Engineer: The target is the DUF86 domain-containing protein from Schaalia cardiffensis: MTRESVSVEELIAALNELKAQVEWIVERGHGAFVASTSEAGVLQLAASHAVIRLQAIIEDFPEGFTQNNSDLPFPLVRGMRNRMAHGYHEIDPQILWRTAERDLPDLIESLLHHLDSSQ

The starting nanobody, numbered sequentially like the target, is: EVQLVESGGGLVQPGGSLRLSCTASGMGFTIIGMGWYRQAPGNQRELAATIFLGVIIEYADSVKGRFTISRDKNTVYLQMNSLKPEDTAVYYCHLVAISPGLGLRQYWGQGTQVTVSS

Predicted complex (target, then binder):
Amino acid sequence: MTRESVSVEELIAALNELKAQVEWIVERGHGAFVASTSEAGVLQLAASHAVIRLQAIIEDFPEGFTQNNSDLPFPLVRGMRNRMAHGYHEIDPQILWRTAERDLPDLIESLLHHLDSSQ
Amino acid sequence: EVQLVESGGGLVQPGGSLRLSCTASGMGFTIIGMGWYRQAPGNQRELAATIFLGVIIEYADSVKGRFTISRDKNTVYLQMNSLKPEDTAVYYCHLVAISPGLGLRQYWGQGTQVTVSS
Repeated sequence: MTRESVSVEELIAALNELKAQVEWIVERGHGAFVASTSEAGVLQLAASHAVIRLQAIIEDFPEGFTQNNSDLPFPLVRGMRNRMAHGYHEIDPQILWRTAERDLPDLIESLLHHLDSSQ
Repeated sequence: EVQLVESGGGLVQPGGSLRLSCTASGMGFTIIGMGWYRQAPGNQRELAATIFLGVIIEYADSVKGRFTISRDKNTVYLQMNSLKPEDTAVYYCHLVAISPGLGLRQYWGQGTQVTVSS
């Protein structure tokens, strides 16, 4: 059975949508994100899920796209189980904030740049 | 440039414990993933444990329940409990990071020997 491939345009669209969602979370601010409130809990869930979404998007990158270099994290993420390492309430909100505020956007931008330059 | 400094290997009896550490140093890089791969004599290098974006952890089935990976800032740790002779290998720190001007890059440590023997 031949698996239907995801187009580069679909990957770009998914990455841009995810980027916008992460930016919205970060715009709420660090204080709102780490507080002992229901709002903070929802923001933390959303940020955790954004990491899972990005992992799934990376898995859809074409294998031929990645053959030229060791730069992309495909060996790191290929075949990984799509599960959070900790329960929702066990993830340190400060770690998750750093992920949402910096690491996740930086990775998304790097992937977008790579997809754009490959066309 | 990013540099990796590993420590914590050694010789231990079956059932014993070791803790590996690896610190990534350098200017301006963003850590995407850190982890440990291992290579026994005659085998290919294989994943032992990794942390992706600080939140998603993956273990090789052969070590799950015995090894625990954790990260504090730029340092990754591997707590190895209930060690078995088949855990004998060179353990390599692995880093995936974004550096300004370089983009996504992978980095490997020099490796540290773990030997589990009577």

Analyst: Every structure and outcome here is a model's prediction, plausible but unverified by measurement.

Engineer: Is the L53A variant predicted to bind weaker or stronger than the starting design, our first reference?

Analyst: Much weaker, by prediction. The binder's Leu53, in CDR2, nestles among the target's Val51, Asp103, Leu104 and Leu107, and its backbone hydrogen-bonds to Thr99. With alanine, the model finds no reliable binding arrangement. The lost side chain probably serves as a hydrophobic anchor.

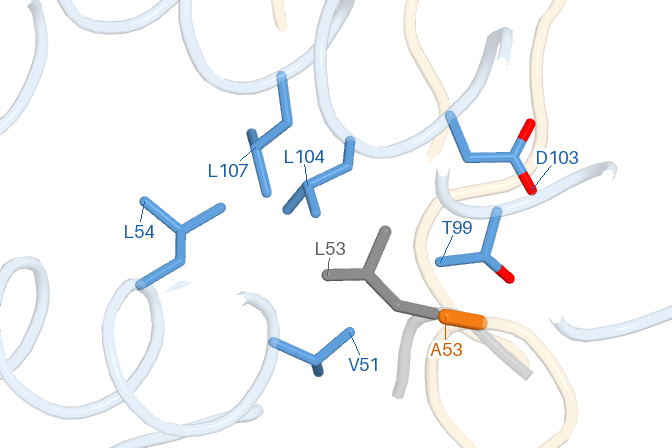
L53A laid onto the earlier pose near target Val51, Leu104 and Leu107, with the old side chain gray, the new one orange and target residues blue. The close-ups each come from a single predicted structure, whose polar contacts are dashed; some don't hold up in repeat predictions, and the text doesn't count them.

Engineer: Good or bad for binding: G103S?

Analyst: Good, by prediction, so it becomes the reference. The binder's Gly103, in CDR3, has no stable contact, and serine only grazes the target's Ser110 and His114. But the binder's neighboring Leu102 now meets target Glu109 and Ser110, with a backbone hydrogen bond to the latter, while binder Phe52 and Leu53 lose target Leu107. Replacing flexible glycine may settle the loop.

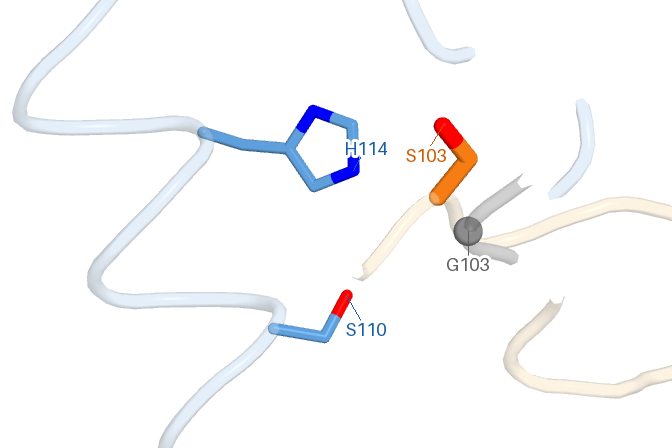
G103S with target Ser110 and His114.

Engineer: Could E58K cost the binder some of its grip?

Analyst: Yes, the predicted grip loosens sharply. The binder's Glu58, in CDR2, rests against the target's Asn82, whereas the lysine variant has no dependable placement. That stretch of the target carries Arg78, Arg81 and Arg83, so a positive charge may be repelled.

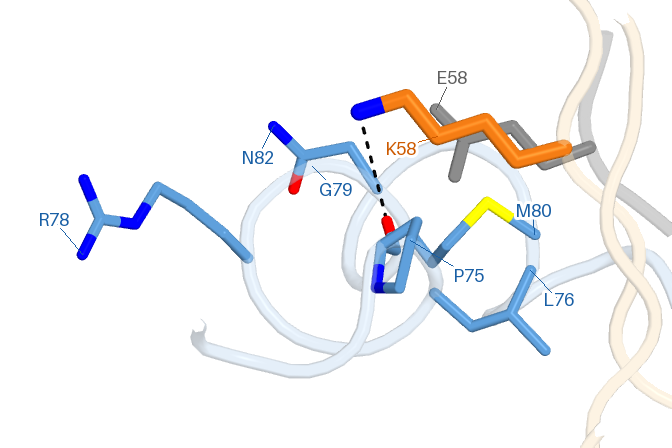
E58K near target Arg78, Met80 and Asn82.

Engineer: Suppose S103Y goes in. What happens to binding?

Analyst: Predicted binding stays put, and Ser103 remains. The binder's serine brushes the target's Ser110 and His114, and tyrosine brushes Ser110 and His113. A few contacts shift elsewhere, but the ring seems to find nothing substantial to lie against.

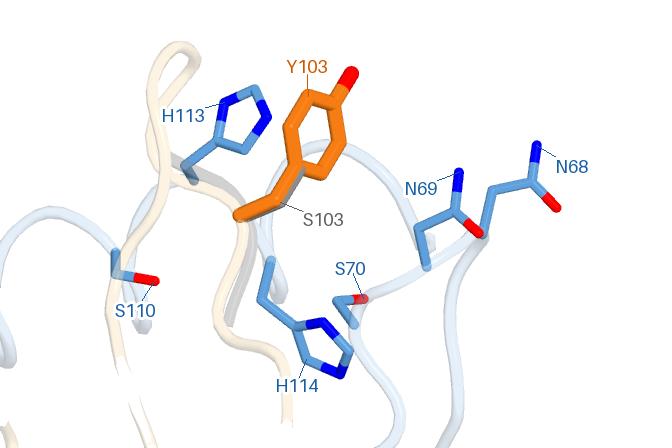
S103Y with target Ser110, His113 and His114.

Engineer: Would you expect I98V to loosen the binder's hold?

Analyst: No, I expect it to tighten it, and this variant is the new reference. The binder's Ile98, in CDR3, touches the target's Asp106, Leu107 and Ser110, while valine keeps only Ser110. Binder Leu102 loses some contact with that serine, but binder Leu53 regains target Leu104 and Leu107. The smaller side chain may let that anchor seat better.

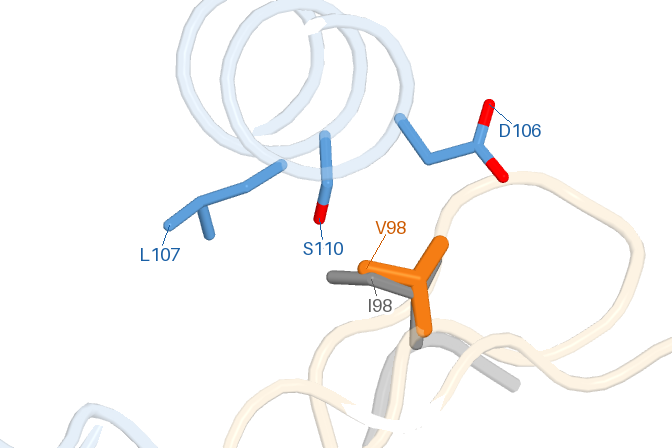
I98V with target Asp106, Leu107 and Ser110.

Engineer: Claim: the L53R variant and the reference are predicted to bind about equally. True or false?

Analyst: False; the variant is predicted to bind far worse. The binder's Leu53 lies against the target's Asp103, Leu104 and Leu107, and arginine leaves no convincing complex. Despite the nearby aspartate, a long charged side chain probably suits those leucines poorly. Together with the alanine result, this suggests a need for nonpolar bulk.

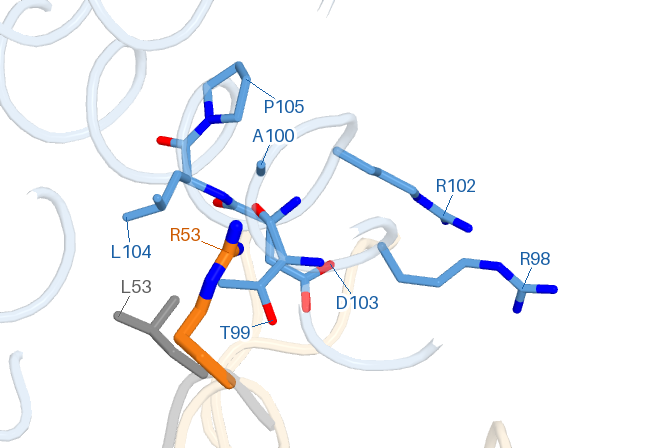
L53R laid onto the earlier pose near target Thr99, Arg102, Asp103 and Leu104.

Engineer: Would the R105Y variant be expected to bind weaker than the reference, or stronger?

Analyst: Much weaker, the model predicts. The binder's Arg105, in CDR3, has no steady partner in the reference, and tyrosine just skims the target's Asp71. These contacts don't explain the drop. Arginine does form a salt bridge with Asp71 in the starting design, so its charge may still matter.

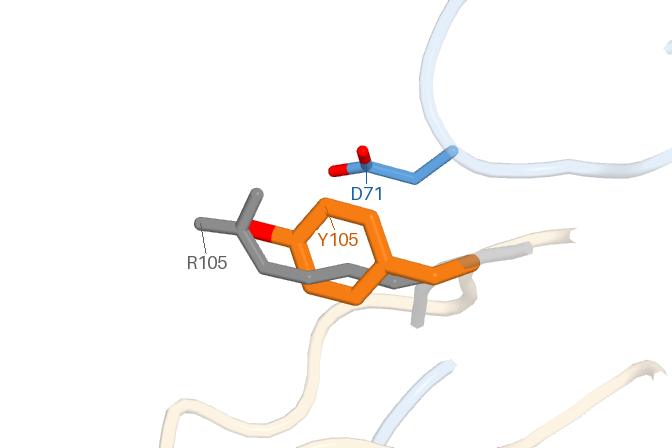
R105Y with target Asp71.

Engineer: Is V55F good or bad for binding?

Analyst: Neither, in the model, so Val55 stays. This binder CDR2 residue touches the target's Val51, whereas phenylalanine reaches Met84, Ile91, Ile95, Leu96 and Thr99. Meanwhile, binder Leu53 picks up target Thr99 but loses Asp103, Leu104 and Leu107. The new hydrophobic contact may simply be offset by a displaced anchor.

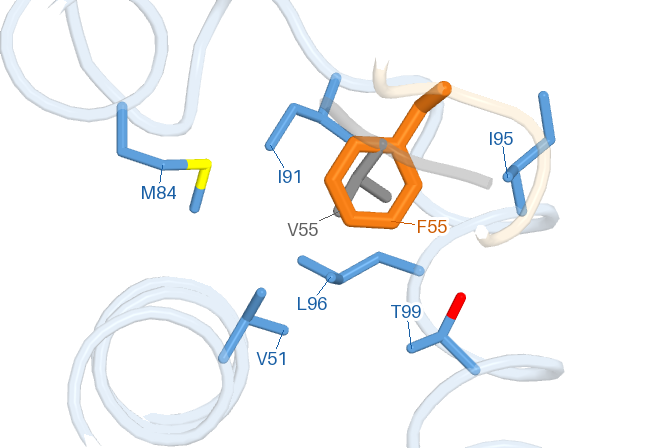
V55F with target Val51, Met84, Ile91, Ile95, Leu96 and Thr99.

Engineer: Could L104N cost the binder some grip?

Analyst: Yes, a great deal, by prediction. The binder's Leu104, in CDR3, sits against the target's Pro73 and Leu107, with a backbone hydrogen bond to His114. With asparagine, the model cannot place the binder with confidence. The amide is close to leucine in size, so its polarity is the likely problem on this greasy patch.

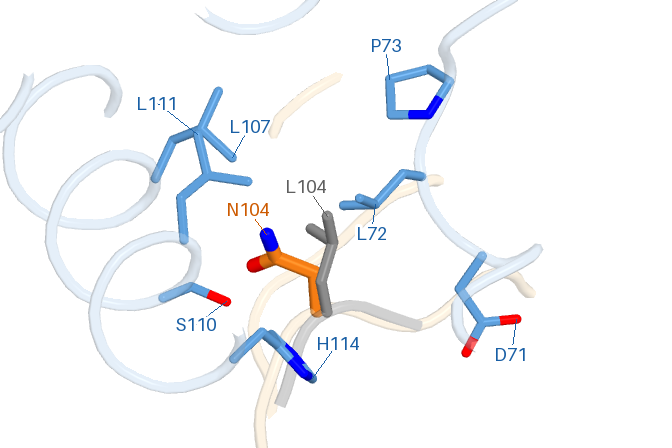
L104N laid onto the earlier pose near target Pro73, Leu107 and His114.

Engineer: What happens to binding with T50V?

Analyst: Computed binding holds level, and the edit is not kept. The binder's Thr50, in CDR2, contacts the target's Leu76, and valine contacts Met80 instead. Swapping a hydroxyl for a methyl preserves the shape and apparently trades one nonpolar partner for another.

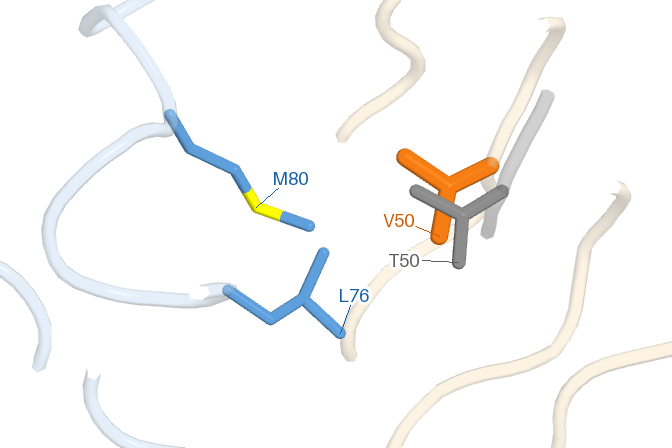
T50V with target Leu76 and Met80.

Engineer: Would you expect I56L to loosen the hold?

Analyst: No, the modelled hold is about the same, so Ile56 stays. In the binder's CDR2, isoleucine covers the target's Val51, Gln55 and Met80, while leucine covers Val51 and Met84. This largely nonpolar surface seems to accept either branching pattern.

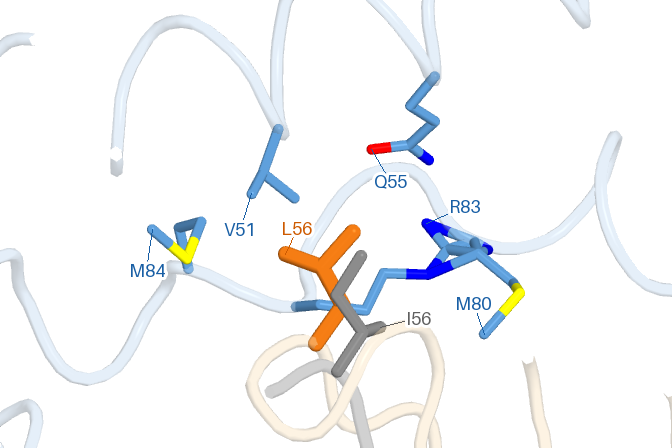
I56L with target Val51, Gln55, Met80 and Met84.

Engineer: Claim: the T30K variant is predicted to bind about as well as the reference. True or false?

Analyst: True, as predicted here, and the reference stands. The binder's Thr30, in CDR1, hydrogen-bonds to the target's Arg102 and Asp106 and also touches Asp103. Lysine gives up that network for a salt bridge with Asp106. One polar arrangement appears to be worth about as much as the other.

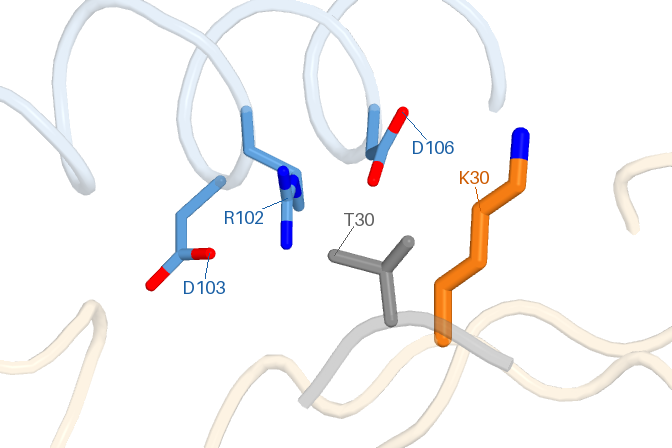
T30K with target Arg102, Asp103 and Asp106.

Engineer: Would I57T make predicted binding weaker or stronger?

Analyst: Probably neither, so it isn't carried forward. The binder's Ile57, in CDR2, makes only glancing contact with the target's Arg83. With threonine, its backbone hydrogen-bonds to target Asn82, and binder Glu58 engages target Arg81 and the Asn82 backbone. Such bonds may gain little if they only replace bonds to water.

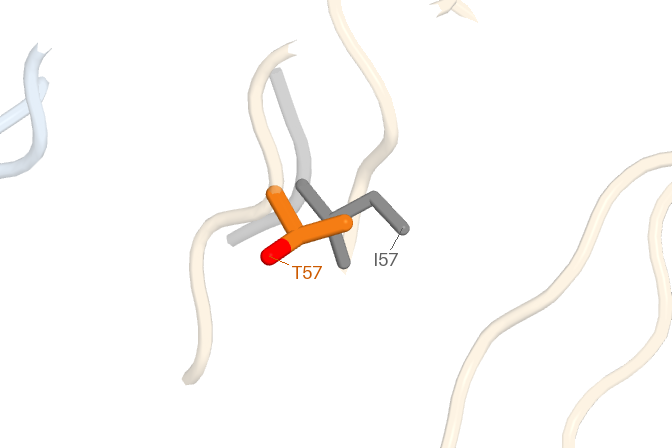
I57T, with no target residue close enough to be drawn.

Engineer: Good or bad for binding: L104F?

Analyst: Bad, the model says. Like the binder's leucine, phenylalanine touches the target's Pro73, Leu107 and His114, and it adds Asp71, Leu72, Ser110 and Leu111. Binder Arg105 also forms a salt bridge with target Asp71. However, the backbone hydrogen bond to His114 goes, and binder Leu53 loses the target's Leu104. The ring may be too bulky, disturbing the fit even as it touches more.

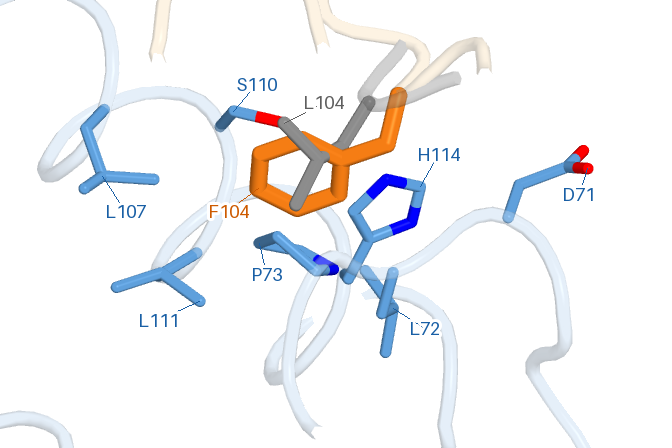
L104F with target Leu72, Pro73, Leu107, Leu111 and His114.

Engineer: Could I31Y weaken the binder's grip?

Analyst: No, the predicted grip stays much as before, and we keep Ile31. At this binder CDR1 position, both isoleucine and tyrosine only just reach the target's Asp103. Binder Ile32 gains contact with that aspartate, but position 31 itself seems too peripheral to matter much.

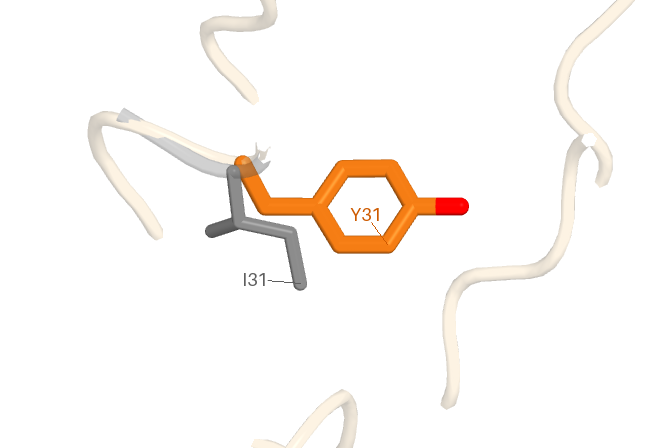
I31Y, with no target residue near enough to be shown.

Engineer: Say we introduce S103R. What happens to binding?

Analyst: It is expected to stay put, so serine remains. The binder's arginine grazes the target's Ser110 and His114, as serine does, and approaches Asp71 without a salt bridge. Serine, tyrosine and arginine all fare alike, which suggests that replacing glycine matters more than the choice of replacement.

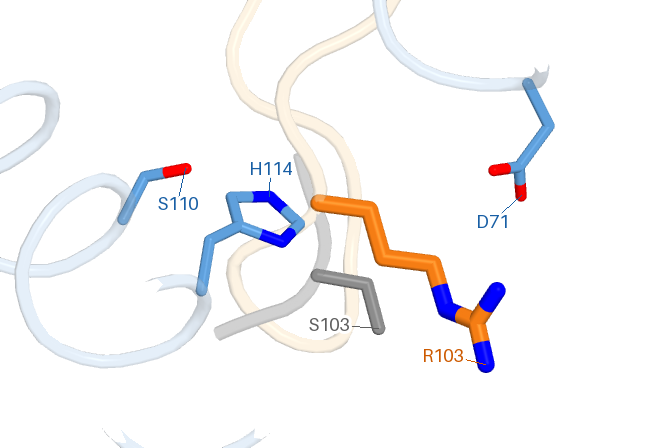
S103R with target Asp71, Ser110 and His114.

Engineer: Would you expect E58A to loosen the hold?

Analyst: No, the computed hold is essentially unchanged, as is the reference. The binder's Glu58 now leans on the target's Arg83, and alanine touches both Met80 and Arg83. The negative charge therefore looks dispensable, and the earlier loss with lysine more likely comes from what lysine adds.

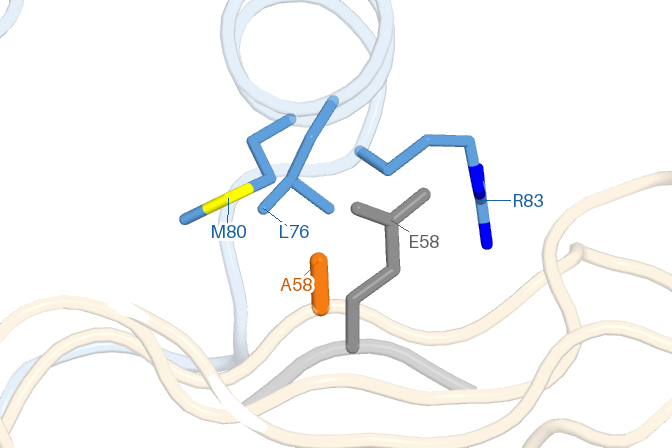
E58A with target Leu76, Met80 and Arg83.

Engineer: Claim: the L104Y variant and the reference are expected to bind about equally. True or false?

Analyst: False; predicted binding is far worse. The binder's leucine fits against the target's Pro73 and Leu107, while tyrosine yields no trustworthy arrangement. It plausibly combines the drawbacks of phenylalanine and asparagine, bringing both a bulky ring and a polar group to a nonpolar site.

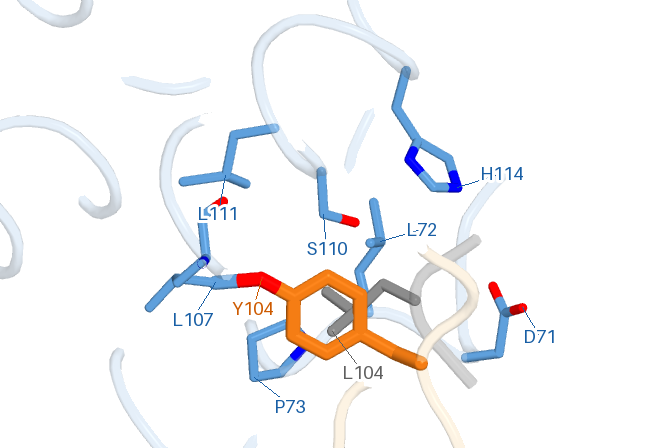
L104Y laid onto the earlier pose near target Pro73, Leu107 and His114.

Engineer: Is the F52I variant predicted to bind weaker than the reference, or stronger?

Analyst: Probably neither; their computed binding is roughly equal, and Phe52 stays. This binder CDR2 ring lies across the target's Pro73, Val77 and Met80. Isoleucine shifts to Leu76 and Gly79, while binder Gln106 picks up target Pro73. An aromatic ring seems optional here, at least when another hydrophobic residue takes its place.

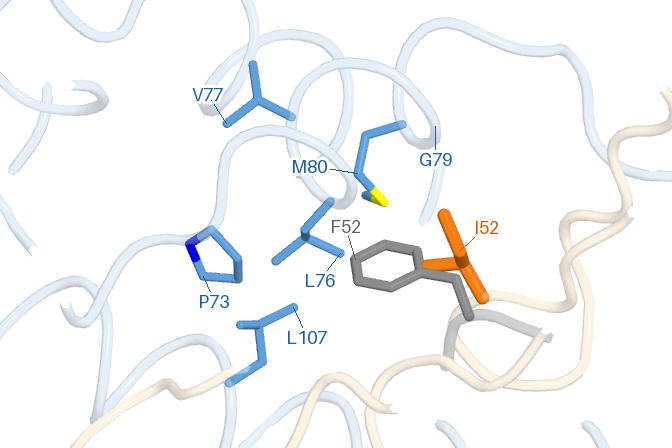
F52I with target Pro73, Leu76, Val77, Gly79 and Met80.

Engineer: Which design comes out best overall?

Analyst: The one carrying I98V/G103S. It is predicted to bind far better than the start, though its modelled interface is only moderately certain. Its sequence is: EVQLVESGGGLVQPGGSLRLSCTASGMGFTIIGMGWYRQAPGNQRELAATIFLGVIIEYADSVKGRFTISRDKNTVYLQMNSLKPEDTAVYYCHLVAVSPGLSLRQYWGQGTQVTVSS

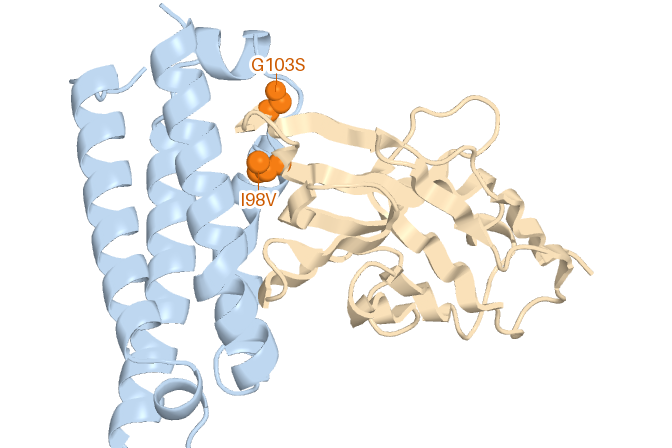
The whole final complex, with the target pale blue, the binder pale orange and the side chains changed by I98V/G103S as orange spheres.

Engineer: So what does this target want from a binder?

Analyst: The predictions favor two leucine anchors. Binder Leu53 sits against the target's Asp103, Leu104 and Leu107, and binder Leu104 against Pro73 and Leu107, with backbone hydrogen bonds to target Thr99 and His114 respectively. In CDR3 they also favor valine over isoleucine at 98, a residue other than glycine at 103, and keeping Arg105, although its role is unclear.

Around that core, binder positions 52, 55 and 56 accept the alternative hydrophobic residues tried against the target's nonpolar surface, including Val51, Leu76 and Met80. Position 50 takes threonine or valine, and position 30 can meet target Asp106 with either threonine or lysine.

The predictions argue against alanine or arginine at binder position 53, polar or aromatic residues at 104, tyrosine at 105, and lysine at 58 beside the target's arginines. Above all, they favor keeping both leucines well seated over simply adding contacts.